# Editing a minibinder against a DUF1080 protein

The target is a DUF1080 domain-containing protein from a Gemmatimonadota bacterium.

Target sequence: MATHLSPEEQAEGFTPLFNGTDLNDWRIIGPEEGWEVQNGLIVCNGEGRGWIRPKAMYTDFVLRLDYRNSAGGNSGIFLRTSEEGRPAYQGMEIQIYDVPHDPLNNKSNGAIYDAVAPTSDPSHPAGEWNSIEVSCQGTMVNVIINGREVISCDTSKHPDLKDRLKTGYIGLQNHRSPIDFRNVRIKVS

Starting binder: SEKTPEEAAKRAEFDALIERLAEEARQGKPSASLKHQSPADRKLLNAFPYDDELDDLEDLIRRQ

All structures and binding effects here are computed estimates, and it would take experiments to confirm them.

## 1. I61→L

I61 sits in the binder's third helix. The starting design has no reliable placement on the target, so no contacts can be assigned to it. What is the predicted verdict on I61→L?

Beneficial, and this mutant becomes the working design. The binder now settles into place, with L61 against target K107. Leucine suits a helix better than β-branched isoleucine does, which may steady this segment while offering a greasy surface to the lysine's carbon chain.

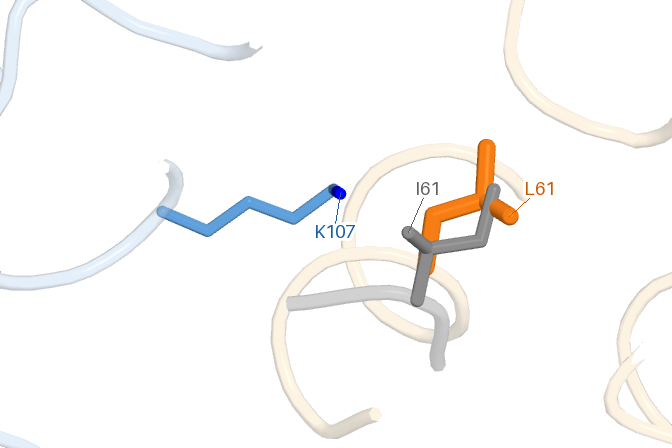
I61→L beside target K107, with the old side chain in gray, the new one in orange and target residues in blue. Here and below, any dashes link polar atoms that lie close in one sampled model; the text counts only contacts that most of the models share.

## 2. R63→F

Near the end of the same helix, R63 only grazes target Y97. Is predicted binding diminished in the R63→F mutant?

Yes, greatly, and R63 stays. The binder no longer docks convincingly. So light a contact hardly explains the loss, though this position may prefer a flexible, charged side chain to a hydrophobic ring.

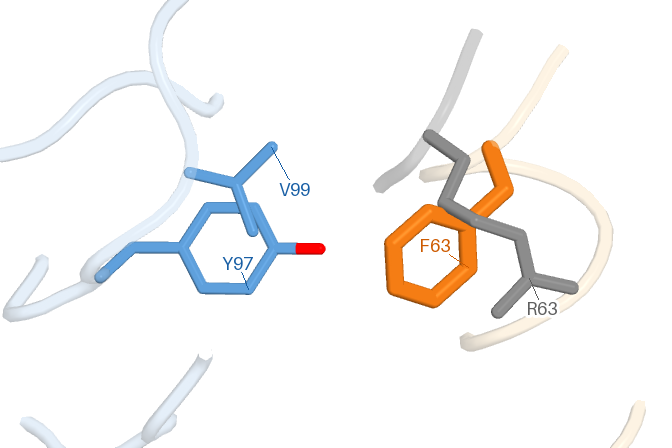
R63→F with target Y97 and V99.

## 3. E53→A

E53, early in helix 3, makes no lasting contact with the target. With E53→A, is the binder expected to become less sticky?

No, stickier, so the edit joins the working design. A53 has no steady partner either, but other binder residues shift: L34 meets target R86, Y50 meets target G50, and R62 leaves target Y113. The benefit is probably indirect, since alanine favors helices and removes a charge from a very acidic stretch.

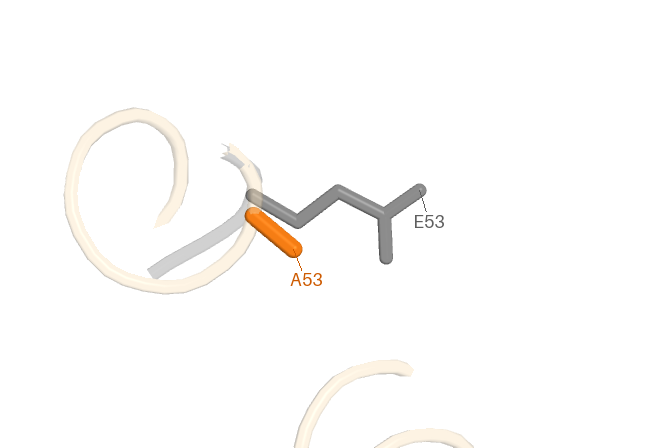
E53→A, with no target residue near enough to draw.

## 4. R63→K

R63 still just brushes target Y97. Is predicted binding enhanced by R63→K?

No, it is essentially unaltered, and the working design keeps arginine. K63 brushes Y97 in the same way. Taken with the phenylalanine mutant, this suggests that a long, positive side chain suits the position and that arginine's guanidinium group is optional.

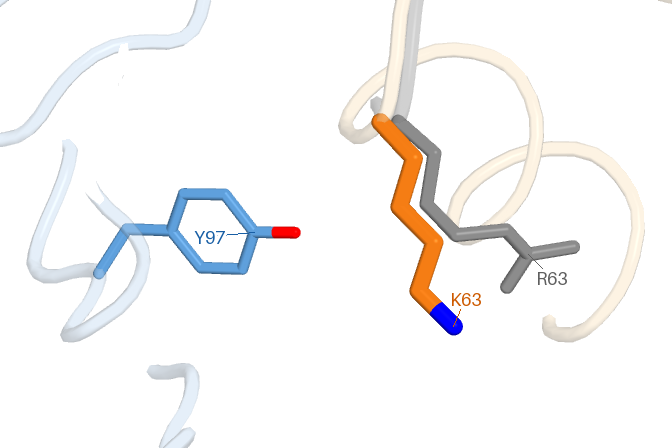
R63→K next to target Y97.

## 5. D59→N

D59, in helix 3, forms a salt bridge with target R176. Going by the prediction, is D59→N one to keep, cut or shrug at?

Cut, because binding worsens. N59 only skims target N74, H175 and R176, and a new hydrogen bond from binder E58 to H175 does not make up for it. Asparagine has nearly the shape of aspartate, so the missing negative charge is the likely cause.

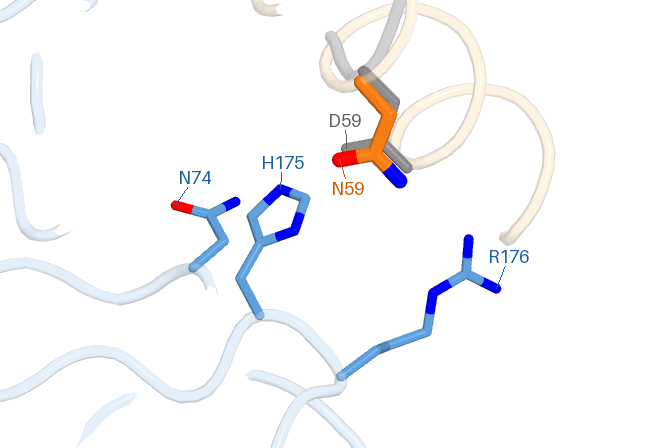
D59→N among target N74, H175 and R176.

## 6. A25→I

A25 lies in helix 1 and has no steady partner on the target. How does A25→I fare in the prediction?

It is severely detrimental and is dropped. The binder loses its defined position on the target. Interface contacts offer no explanation, but a bulky, branched side chain could disturb the way the binder's own helices fit together.

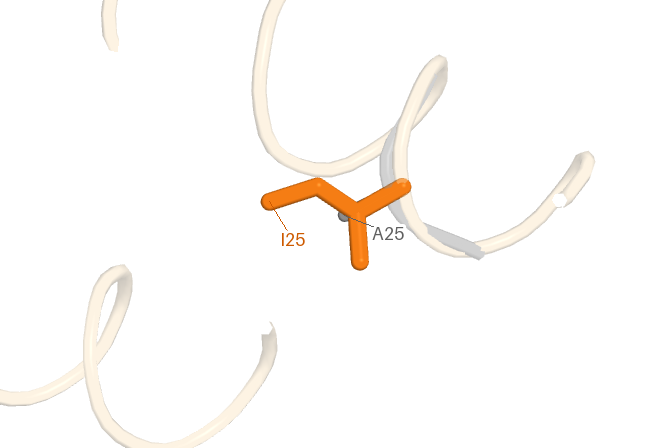
A25→I laid onto the working design's pose, with no target residue close enough to show.

## 7. N46→Q

In helix 2, N46 rests against target G85. Does N46→Q diminish computed binding?

No, it holds about level, and N46 is retained. Q46 rests on the same glycine, while binder R62 loses touch with target K107. Both amides can apparently cover this piece of target loop, and the extra length buys nothing.

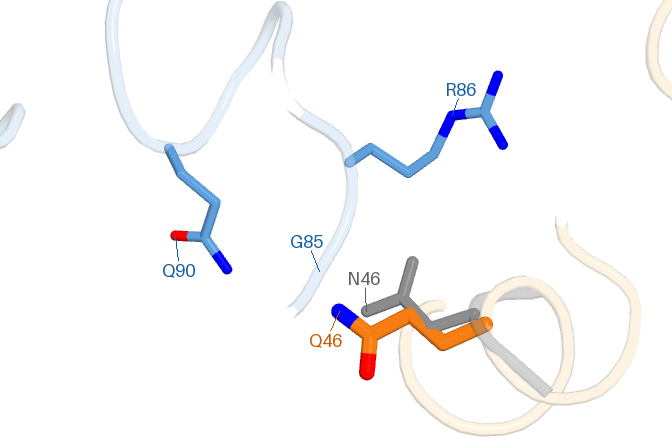
N46→Q near target G85, R86 and Q90.

## 8. E58→P

From the middle of helix 3, E58 makes a salt bridge to target R86. Does the binder become less sticky in the model with E58→P?

Yes, far less, so E58 stays. No dependable binding pose remains. Proline removes the negative charge and also breaks the helix's backbone hydrogen bonding, and this mutant cannot tell us which matters more.

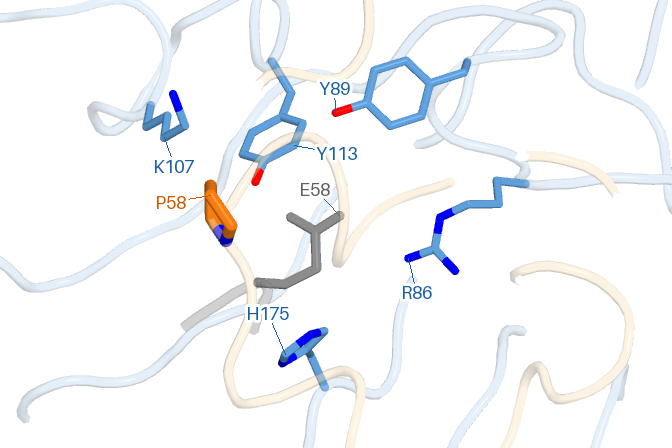
E58→P overlaid on the working design's pose, with target R86, Y89, K107, Y113 and H175.

## 9. K35→N

The binder's loop residue K35 lies against target Y89, D114 and D160. It hydrogen-bonds to the D114 backbone and forms a salt bridge with D160. Is K35→N predicted to enhance binding?

No, there is little change, and lysine stays. N35 gives up the salt bridge but still touches Y89 and D160, and it hydrogen-bonds to target R164 and to both the backbone and side chain of D114.

Elsewhere in the binder, L45 and P49 come against target R86 and N46 bonds to its backbone, while L34 leaves R86 and S33 loses its bond to D114. One polar network seems to have been traded for another of similar worth.

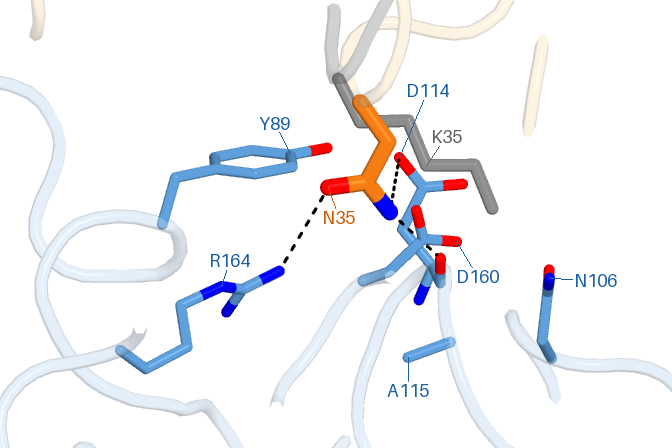
K35→N with target Y89, D114, D160 and R164.

## 10. L54→D

L54, in helix 3, leans on target R86. What is the computed call on L54→D: keep, cut or indifferent?

Cut, as binding worsens sharply and the binder finds no clear place to sit. An acid near an arginine can look attractive, but leucine probably supplies hydrophobic packing that aspartate cannot. The edit also adds charge to an already acidic helix.

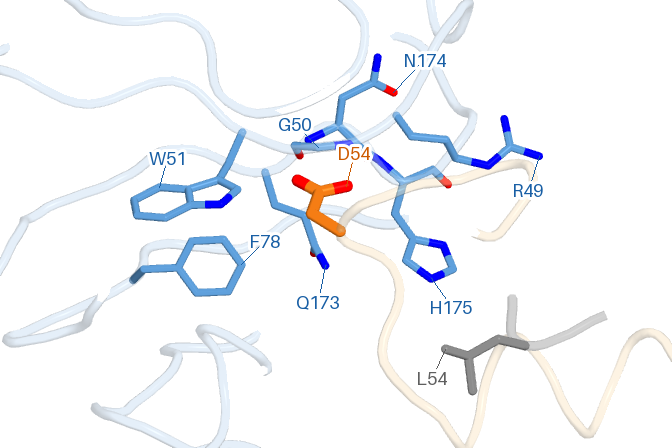
L54→D placed on the working design's pose, near target R49, G50, W51, F78 and H175.

## 11. D52→S

At the start of helix 3, D52 forms salt bridges with target R49 and R176. What verdict does the prediction give D52→S?

Neutral, and D52 remains. S52 loses the salt bridges and keeps only a faint contact with R176. The contacts alone would suggest a penalty. Neighboring binder acids may satisfy these arginines well enough, and serine is also comfortable at the start of a helix.

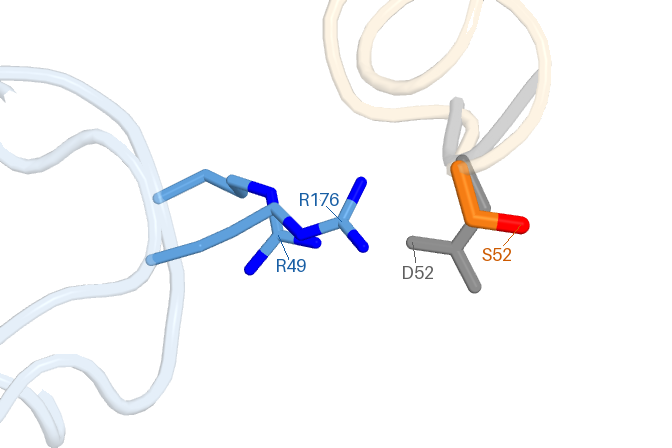
D52→S facing target R49 and R176.

## 12. E58→L

E58 is still paired with target R86 through its salt bridge. Is modelled binding diminished by E58→L?

Yes, by a wide margin, and the edit is discarded. L58 settles against target H175, the salt bridge is gone, and binder L54 also loses contact with R86. Leucine is a good helix former, so this points to the carboxylate itself as important.

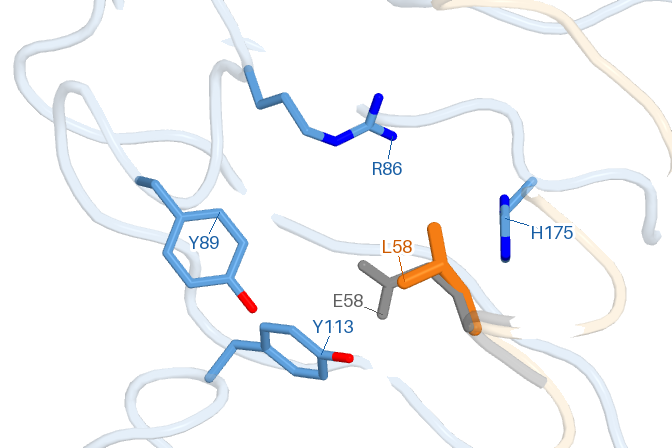
E58→L with target R86, Y89, Y113 and H175.

## 13. D55→A

D55, in helix 3, makes a salt bridge with target R49 and presses against target H175 and R176. Would D55→A make the binder less sticky, as predicted?

No, it becomes stickier, and the edit enters the working design. A55 nestles against R49 and R176, while binder E58 gains a salt bridge to R49 and a hydrogen bond to H175. Binder D52 lets go of R49, and L34 and L54 lose contact with target R86.

The aspartate may have been one acid too many for this patch. A nonpolar replacement would ease repulsion along the helix and favor its folding.

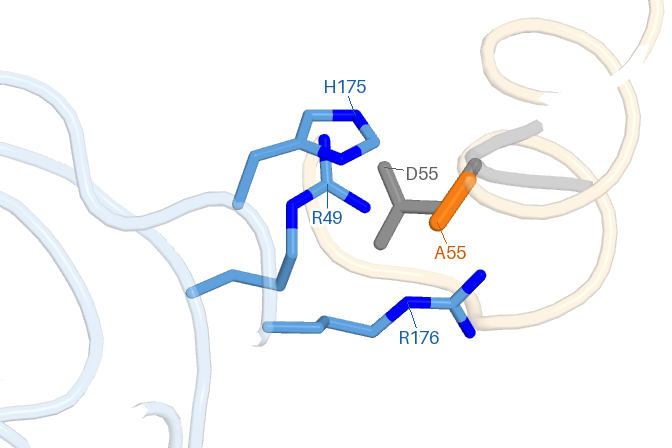
D55→A against target R49, H175 and R176.

## 14. Y50→F

In the loop before helix 3, Y50 lies across target G30, P31, R49 and G50. Does Y50→F enhance predicted binding?

No, it is much the same, so tyrosine stays. F50 covers the same residues and also reaches target I29. The ring probably does the work on this flat glycine and proline surface, with little help from the hydroxyl.

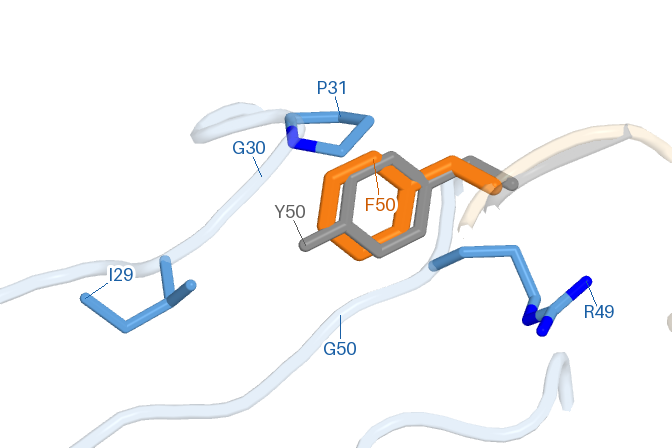
Y50→F over target I29, G30, P31, R49 and G50.

## 15. E58→K

E58 now forms salt bridges with target R49 and R86 and hydrogen-bonds to target H175. On the computed evidence, should E58→K be kept, cut or treated with indifference?

Cut, since binding falls steeply. The binder can no longer be placed with any certainty. Reversing the charge between these arginines likely turns attraction into repulsion.

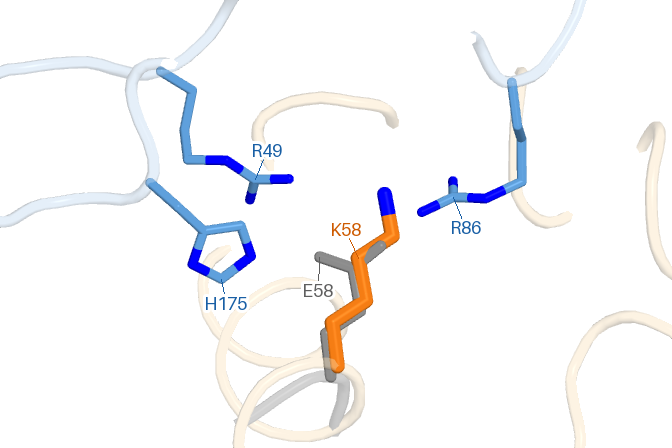
E58→K superimposed on the working design's pose, with target R49, R86 and H175.

## 16. D56→N

D56 is another helix 3 acid with a salt bridge to target R176. Where does the prediction come down on D56→N?

It is detrimental, and D56 is kept. N56 still reaches R176, but only through a hydrogen bond. As at binder position 59, a neutral amide seems a weak substitute for a charge.

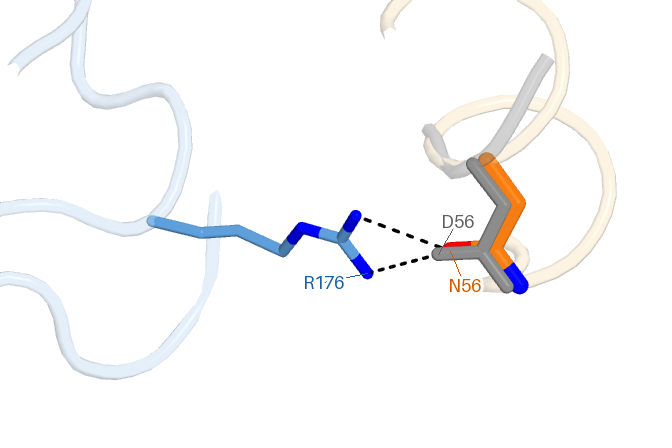
D56→N beside target R176.

## 17. E58→L with A55 in place

This edit returns in a working design that carries A55, where E58 engages target R49, R86 and H175. Is E58→L expected to diminish binding here?

Yes, though the drop is plain this time and not drastic, and glutamate stays. L58 again lies against H175. Binder L34 regains R86 and D52 regains its salt bridge to R49, which may cushion the loss. In both backgrounds, hydrophobic contact appears unable to replace the charge.

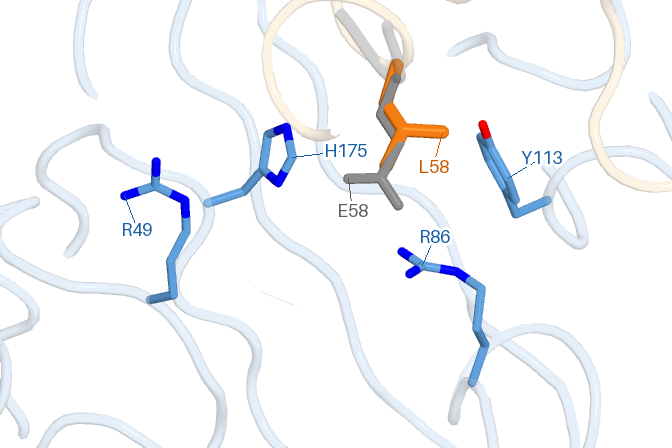
E58→L in the A55 background, with target R49, R86, Y113 and H175.

## 18. A55→I

A55 is tucked against target R49 and R176. Does A55→I leave the binder less sticky in the model?

No, about equally sticky, and alanine is retained. I55 keeps those contacts and adds target H175. Binder E58 loses its salt bridge to R49 as D52 regains one, L34 returns to target R86, and R62 pairs with target E93.

There is evidently room for a larger group. The earlier gain therefore probably came from replacing the acid with something nonpolar, more than from alanine's small size.

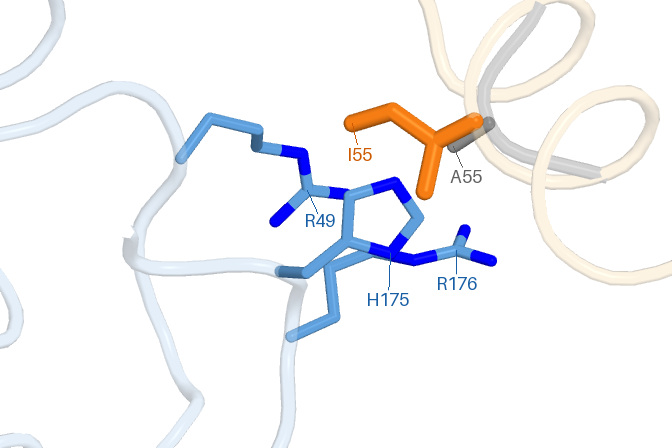
A55→I with target R49, H175 and R176.

## What this target wants

The best design overall is E53→A/D55→A/I61→L. It is predicted to bind far better than the starting binder, through a well-defined interface.

Final binder: SEKTPEEAAKRAEFDALIERLAEEARQGKPSASLKHQSPADRKLLNAFPYDDALADLEDLLRRQ

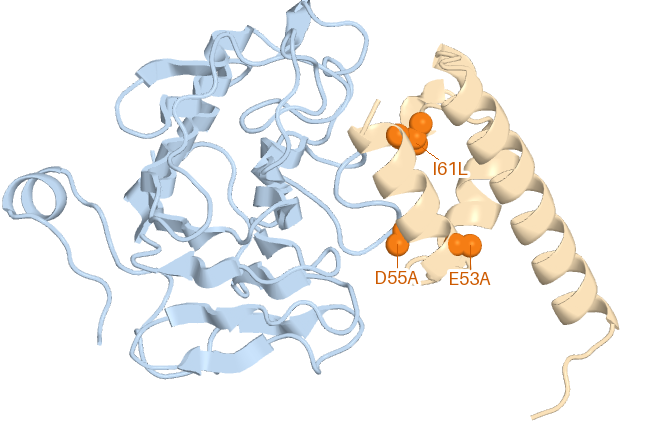
The whole final complex, with the target in pale blue, the binder in pale orange and the changed side chains as orange spheres.

The predictions favor well-placed acids on helix 3, facing the target's arginines. Binder E58 bridges target R49 and R86 and bonds to H175, and every replacement tried scores against it. Binder D56 and D59 both pair with target R176 and do better than their amides. Other acids matter less: D52 can become serine, position 53 prefers alanine, and position 55 does well with alanine or isoleucine.

Around that charged center, binder position 50 takes either tyrosine or phenylalanine over target G30, P31, R49 and G50. Position 35 works with lysine or asparagine near target Y89, D114 and D160, and position 46 with either amide against target G85. Binder S33, L34 and R62 also contribute contacts, with target D114, Y89 and the N74/Y97/H101 patch respectively, but their preferences are untested.

The predictions also favor leucine at binder positions 54 and 61, alanine at 25, and arginine or lysine at 63, although none has a steady target contact in the final model. They argue against isoleucine at 25, an acid at 54, phenylalanine at 63, and any loss of negative charge at 56, 58 or 59.